# Substitutions in a minibinder against a DUF4160 domain-containing protein

One leucine on a strand of the target, a DUF4160 domain-containing protein from the Terrabacteria group, offered a binder two things at once: a side chain to pack against and a backbone open to hydrogen bonds. Nearby lay a helix bearing arginines and a glutamate. An 86-residue minibinder met this site with its second and third helices.

The target sequence: MPQIFRMGEYWIYFWTNENKPIEPIHVHIAKGKPSENATKVWITSAGNCLLCNNNSRIPSHTLRNIMRMVEARSGDIIQKWFTYFGEISYYC

The starting binder: MSDREYAERYLREIRRAAERARGRSARDISDAVIDVTLAEGAAVSANPELQNLFYSTQTHLQLLLFSGVDLDTALDSAARYARERL

Backbone model:
Amino acid sequence: MPQIFRMGEYWIYFWTNENKPIEPIHVHIAKGKPSENATKVWITSAGNCLLCNNNSRIPSHTLRNIMRMVEARSGDIIQKWFTYFGEISYYC
Amino acid sequence: MSDREYAERYLREIRRAAERARGRSARDISDAVIDVTLAEGAAVSANPELQNLFYSTQTHLQLLLFSGVDLDTALDSAARYARERL
């Protein structure tokens, strides 16, 4: 079951059933509901948000605002990730 | 238009956008580059490999900016990154 955060119309989530090896911490962003090919952003060890792709085709202004929200909530996201996976690595 | 021509346009456009944001925060510069990357990436959406190159180039640039690398060095590095992978 996907782990979900909501920000307005957008779901921010990560998949908890991914196969090994576990990727560096990231979240997906999709409008309405989770999808397999959603926008992906990395979370850095400093709590910054790096854009990996925009597969959900989120308008750029909206995407930048969501990325700011992800950065502001990065501590909560990191804590949830560690709770599910028991380990964490960072893209950088 | 060839892959190289699209890529060189992309590199010109991210440099232009970053120059307009020069002197602002790394986040403001990154936002300007994101706007260009989404627009240029949409223009090449029929070519997933080229589209992915634009995104990975942007990710590379973001990393350098948030690491405190000066803008000119970061932009030159991103251009080299992209050209090496064409």

Every structure and binding outcome here came from computation rather than experiment.

## Glutamate in place of Ser45

The first mutant put glutamate in place of Ser45, a binder loop residue with no lasting contact with the target. Predicted binding was stronger, and this became the best design so far. Glu45 formed a salt bridge with the target's Arg57, which probably gave the loop an anchor of its own.

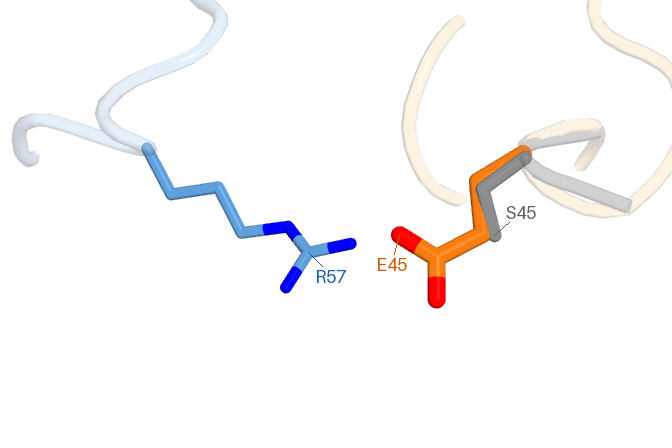
Glutamate (orange) in place of Ser45 (gray), with the target's Arg57 in blue. Throughout, dashed lines are the polar contacts of just the one model drawn; some don't hold up in repeat predictions, and the text doesn't count them.

## Histidines in place of Leu38 and Tyr55

Histidine replaced both Leu38, which reached from helix 2 to the target's Asn54, Ser60 and Leu63, and Tyr55, which reached from helix 3 to its Leu51, Asn53 and Asn54. Predicted binding was far weaker, and the pair was discarded. The binder could not be placed reliably. Polar rings may have suited these packing roles poorly, though the two effects could not be separated.

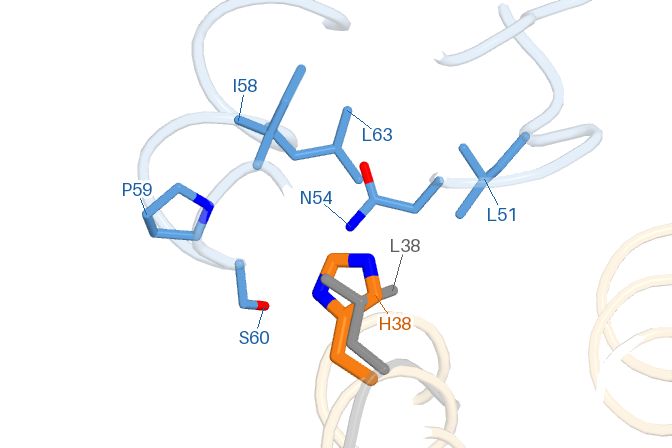
Histidine in place of Leu38, overlaid on the earlier pose, with target Asn54, Ser60 and Leu63.

## Valine in place of Thr59

Thr59, on binder helix 3, lay against the target's Leu50 and Tyr91 and hydrogen-bonded to the backbone of that strand leucine, Leu51. With valine there, binding was predicted to be much weaker, so threonine stayed. Val59 touched only Tyr91, and the binder's Tyr55, Gln58 and Gln62 also lost contacts. Valine apparently gave up the hydroxyl without offering enough packing in return.

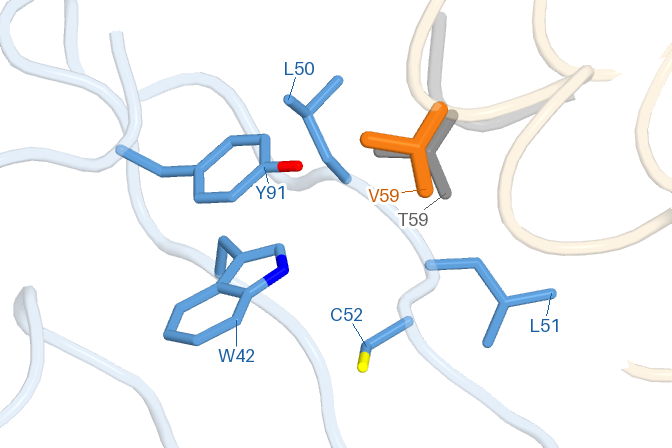
Valine in place of Thr59, with target Leu50, Leu51 and Tyr91.

## Glutamate in place of Ile34, glutamine in place of Phe66

This mutant had glutamate in place of Ile34, which rested on the target's Leu51 and Met67, and glutamine in place of Phe66, which covered its Asn48 and Leu50. Together they made predicted binding far weaker, and neither was kept. No dependable pose emerged, plausibly because polar groups now faced largely nonpolar surfaces.

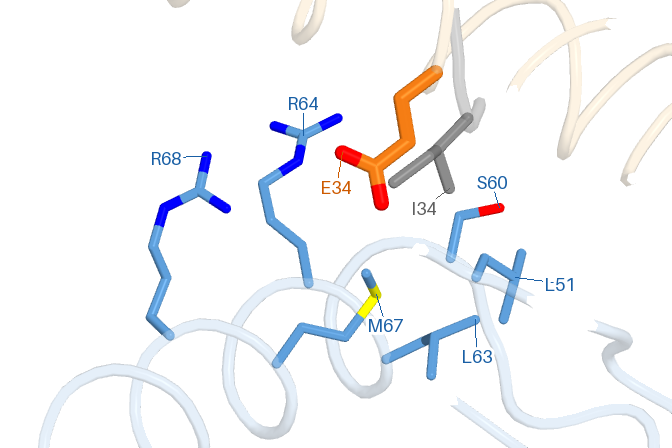
Glutamate in place of Ile34, with target Leu51, Arg64 and Met67.

## Isoleucine in place of Thr59

Next, isoleucine replaced Thr59, the partner of target Leu50, Tyr91 and the Leu51 backbone. Predicted binding was essentially unchanged, and the best design so far stood. Ile59 lost the hydrogen bond but packed against Leu50 and Leu51. Its helix 3 neighbors gained contacts, while Ile34 and Asp35 on helix 2 lost some. One carbon more than valine may have supplied enough packing to offset the missing hydroxyl.

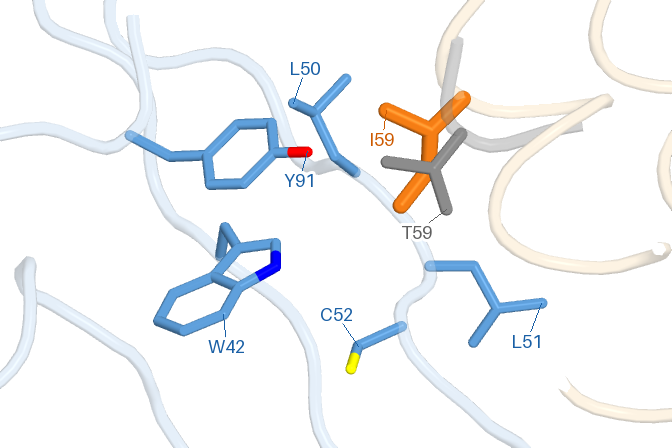
Isoleucine in place of Thr59, with target Leu50, Leu51 and Tyr91.

## Aspartate in place of Arg27

Aspartate took the place of Arg27, a helix 2 residue that paired with the target's Glu71 and leaned on its like-charged Arg68. The mutant was set aside with much weaker predicted binding and no trustworthy pose. Reversing the charge probably turned attraction to Glu71 into repulsion, outweighing any relief beside Arg68.

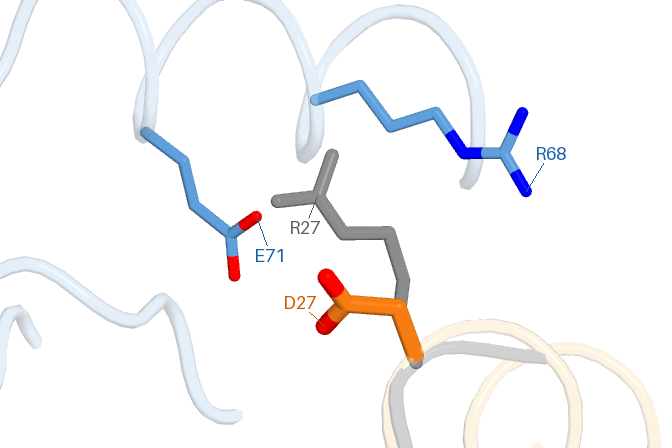
Aspartate in place of Arg27, overlaid on the earlier pose, with target Arg68 and Glu71.

## Tyrosine in place of Leu38

The binder's Leu38, seated among target Asn54, Ser60 and Leu63, now became tyrosine. Predicted binding weakened sharply, and leucine remained. The binder's position was uncertain, but a long, rigid ring may simply have been too bulky here.

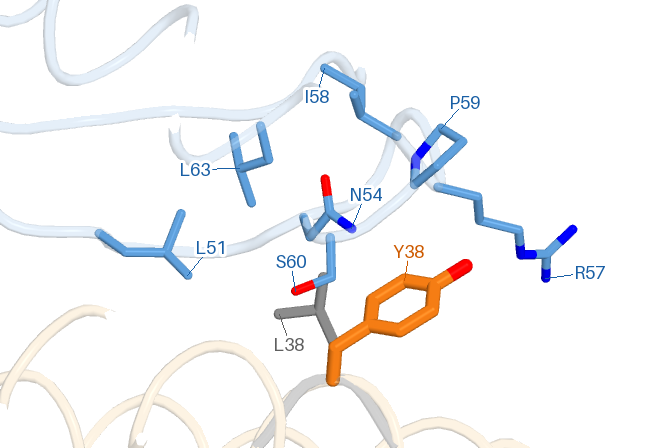
Tyrosine in place of Leu38, overlaid on the earlier pose, with target Asn54, Ser60 and Leu63.

## Leucine in place of Phe66

On helix 3, leucine replaced Phe66, whose ring touched the target's Asn48 and Leu50. Predicted binding hardly moved, and the substitution was not adopted. Leu66 still met Asn48 but no longer Leu50, and the binder's Gln62 lost its hydrogen bond to target Leu51. An aromatic ring seemed dispensable at this position.

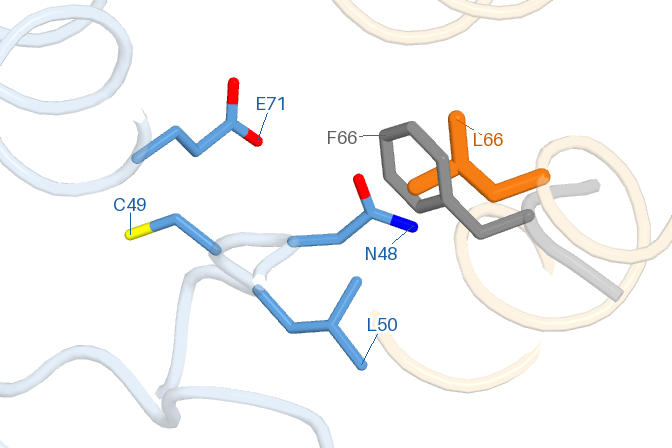
Leucine in place of Phe66, with target Asn48 and Leu50.

## Glutamine in place of Phe66

Glutamine in place of Phe66 was then tried alone, opposite the same target Asn48 and Leu50. Predicted binding was far weaker, so phenylalanine stayed. No reliable pose was found. Since leucine had been tolerated, polarity was the likely problem. This substitution could account for the earlier double mutant, leaving the effect of Glu34 unknown.

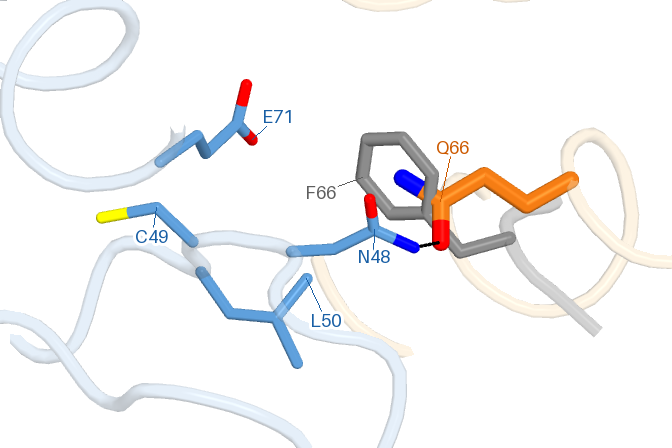
Glutamine in place of Phe66, with target Asn48 and Leu50.

## Serine in place of Asn52, isoleucine in place of Thr59

Two helix 3 substitutions came together: serine in place of Asn52, which had no consistent target partner, and isoleucine in place of Thr59, which contacted target Leu50, Leu51 and Tyr91. Stronger predicted binding made this the best design so far.

Ser52 likewise found no steady partner, while Ile59 packed against Leu50. The binder's Tyr55 gained contact with target Cys52, its Leu63 reached Leu50, and its Gln62 hydrogen-bonded to the Cys49 backbone, although Ile34 and Asp35 lost contacts. Isoleucine alone had produced similar shifts without a gain, so the contacts did not explain why the pair helped.

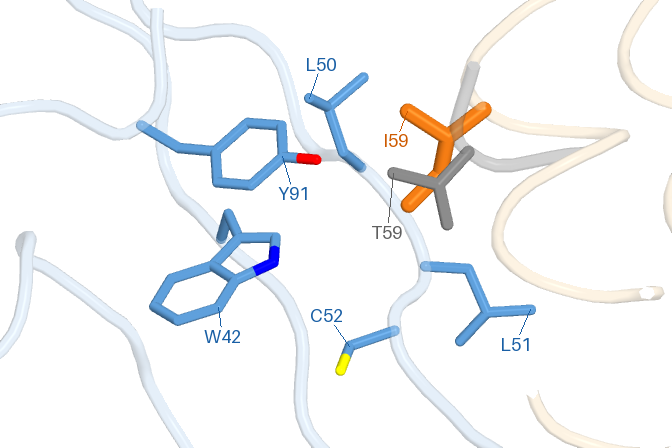
Isoleucine in place of Thr59 in the double mutant, with target Leu50, Leu51 and Cys52.

## Tyrosine in place of Gln62

Tyrosine replaced the binder's Gln62, which now bonded to the target's Cys49 backbone and lay along Leu50. Binding was predicted to be much weaker, and the mutant was dropped. Tyr62 kept the packing but lost the hydrogen bond, suggesting that this position needed a flexible donor able to reach the backbone.

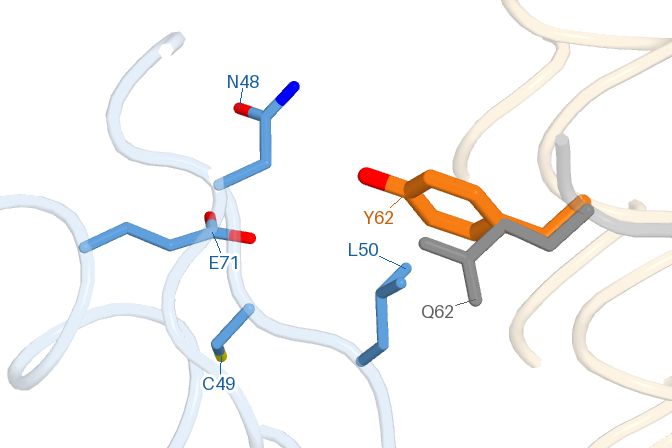
Tyrosine in place of Gln62, with target Cys49 and Leu50.

## Leucine in place of Asp35, tyrosine in place of Ile59

Here leucine replaced Asp35, helix 2's salt-bridge partner for target Arg64, and tyrosine replaced Ile59, which touched target Leu50. The result was far weaker predicted binding, and neither was carried forward.

The binder shifted. Leu35 lay against the target's Ser60, His61 and Arg64 with no charge to offer, while Tyr59 hydrogen-bonded to its Thr44 and touched Asn48, Leu50 and Cys92. The binder's Gln58 lost its bond to the Leu51 backbone. The missing salt bridge, the bulky ring or both could have been responsible.

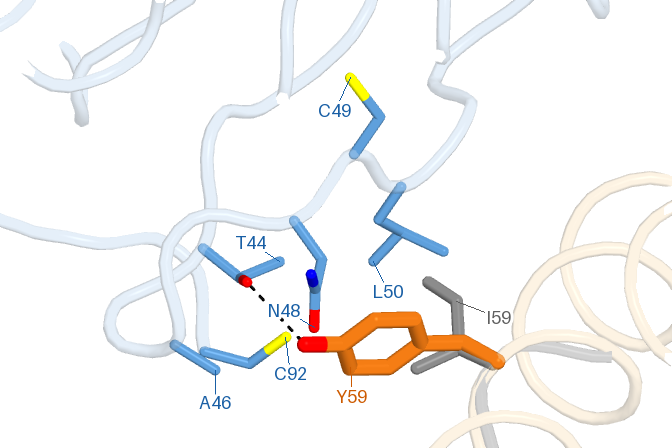
Tyrosine in place of Ile59, with the old binder overlaid on the new pose, near target Thr44, Asn48, Leu50 and Cys92.

## Alanine in place of Leu38

Alanine in place of Leu38 shortened the side chain facing target Asn54, Ser60 and Leu63. Predicted binding became much weaker, and leucine was retained. The mutant had no convincing pose. With histidine, tyrosine and alanine all appearing in poor mutants, this spot seemed to call for leucine's size and nonpolar shape.

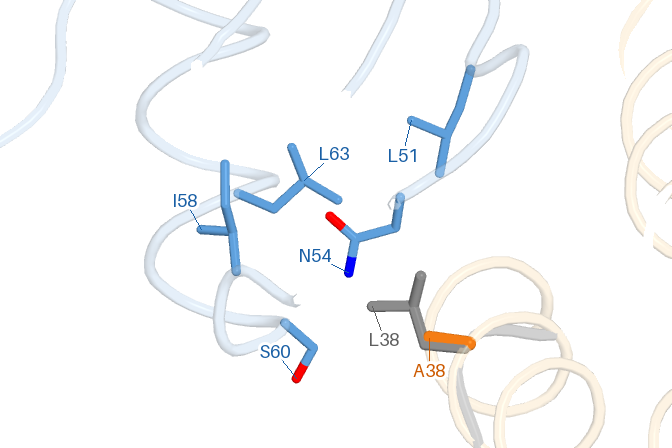
Alanine in place of Leu38, overlaid on the earlier pose, with target Asn54, Ser60 and Leu63.

## Aspartate in place of Glu45, phenylalanine in place of Leu63

Aspartate replaced Glu45, the partner of target Arg57, and phenylalanine replaced the binder's own Leu63, which touched target Leu50 and Cys92. Predicted binding was weaker, so both were left behind. Asp45 preserved the salt bridge, but Phe63 lost Leu50, and Gln62 lost its bond to the Cys49 backbone. A looser fit along the strand may have outweighed new contacts from helix 2, though neither substitution was tested alone.

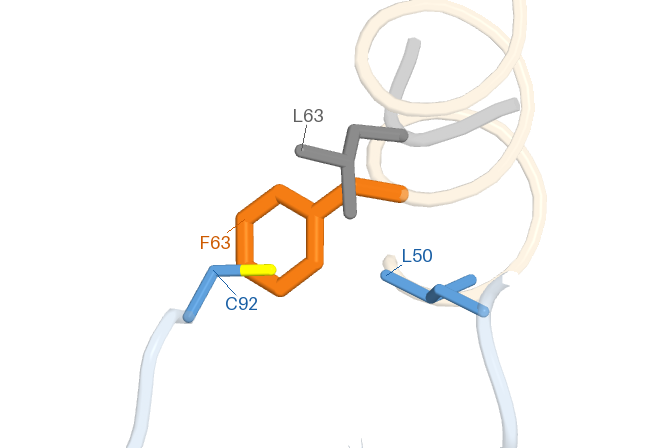
Phenylalanine in place of the binder's Leu63, with target Leu50 and Cys92.

## Lysine in place of Gln62

Lysine then replaced Gln62, which engaged the target's Cys49 backbone and Leu50. Predicted binding grew stronger, and Lys62 joined the best design so far. It made the same contacts as glutamine, so they did not explain the gain. Its positive charge may have been attracted to target Glu71, although no salt bridge appeared.

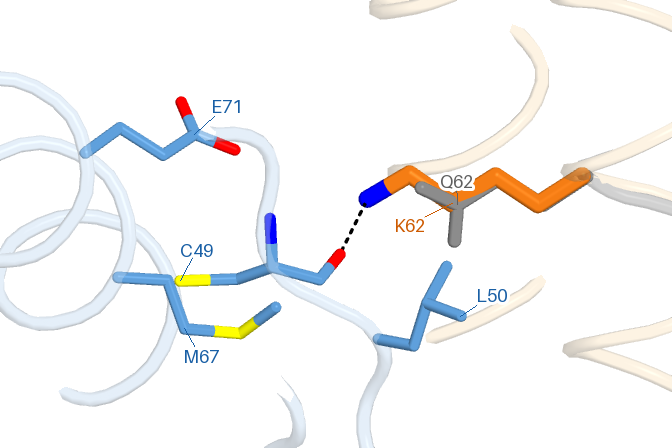
Lysine in place of Gln62, with target Cys49, Leu50 and Glu71.

## Lysine in place of Gln58

One helical turn away, lysine replaced Gln58, which hydrogen-bonded to the target's Leu51 backbone. This mutant showed far weaker predicted binding and was rejected. It could not be positioned with confidence. Glutamine's amide can both donate and accept hydrogen bonds, and the longer, charged lysine, which only donates, probably could not fill that role.

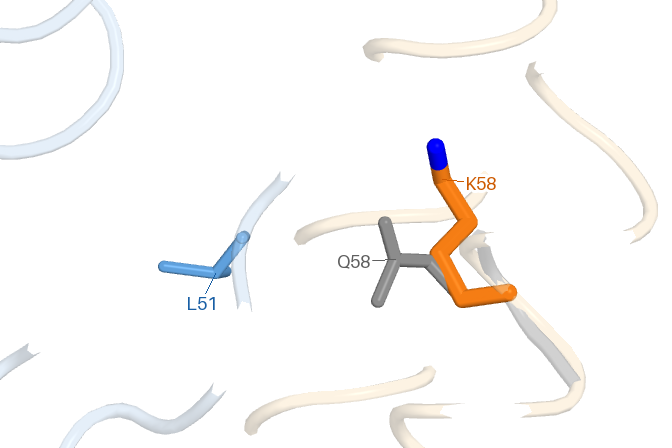
Lysine in place of Gln58, overlaid on the earlier pose, with target Leu51.

## Methionine in place of Phe66

Methionine replaced Phe66, which by now rested only on target Asn48. Predicted binding stayed about level, and phenylalanine was kept. Met66 just grazed Asn48, while helix 2 gained contacts, including a salt bridge from Asp28 to target Arg68. As with leucine, a sizable nonpolar side chain seemed sufficient.

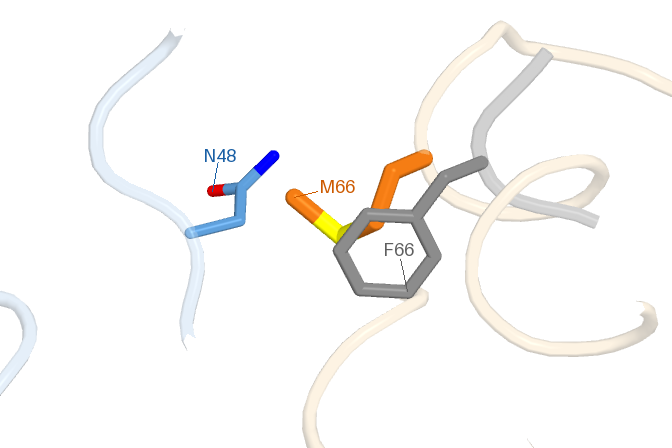
Methionine in place of Phe66, with target Asn48.

## The best design and what the target favored

The best design overall carried Glu45, Ser52, Ile59 and Lys62. Its interface was modelled with confidence, and its predicted binding was far stronger than that of the starting binder.

Its sequence: MSDREYAERYLREIRRAAERARGRSARDISDAVIDVTLAEGAAVEANPELQSLFYSTQIHLKLLLFSGVDLDTALDSAARYARERL

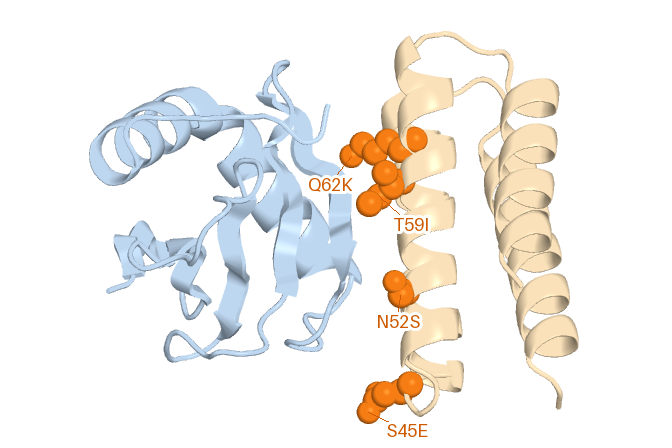
The whole final complex, with the target in pale blue, the binder in pale orange and the substituted side chains as orange spheres.

Along the target's strand, the predictions favored backbone hydrogen bonds surrounded by packing. The binder's Gln58 bonded to target Leu51 and its Lys62 to Cys49, while its Tyr55, Ile59 and Leu63 covered the adjoining surface. Isoleucine at 59 brought a gain only alongside Ser52. Position 66 accepted phenylalanine, leucine or methionine.

Elsewhere, they favored leucine at binder position 38 and complementary charges: Arg27 facing the target's Glu71, and Asp31, Asp35 and Glu45 facing its Arg68, Arg64 and Arg57, respectively.

The predictions argued against an acid at 27, a much smaller or bulkier residue at 38, lysine at 58, valine at 59, tyrosine at 62 and polar glutamine at 66.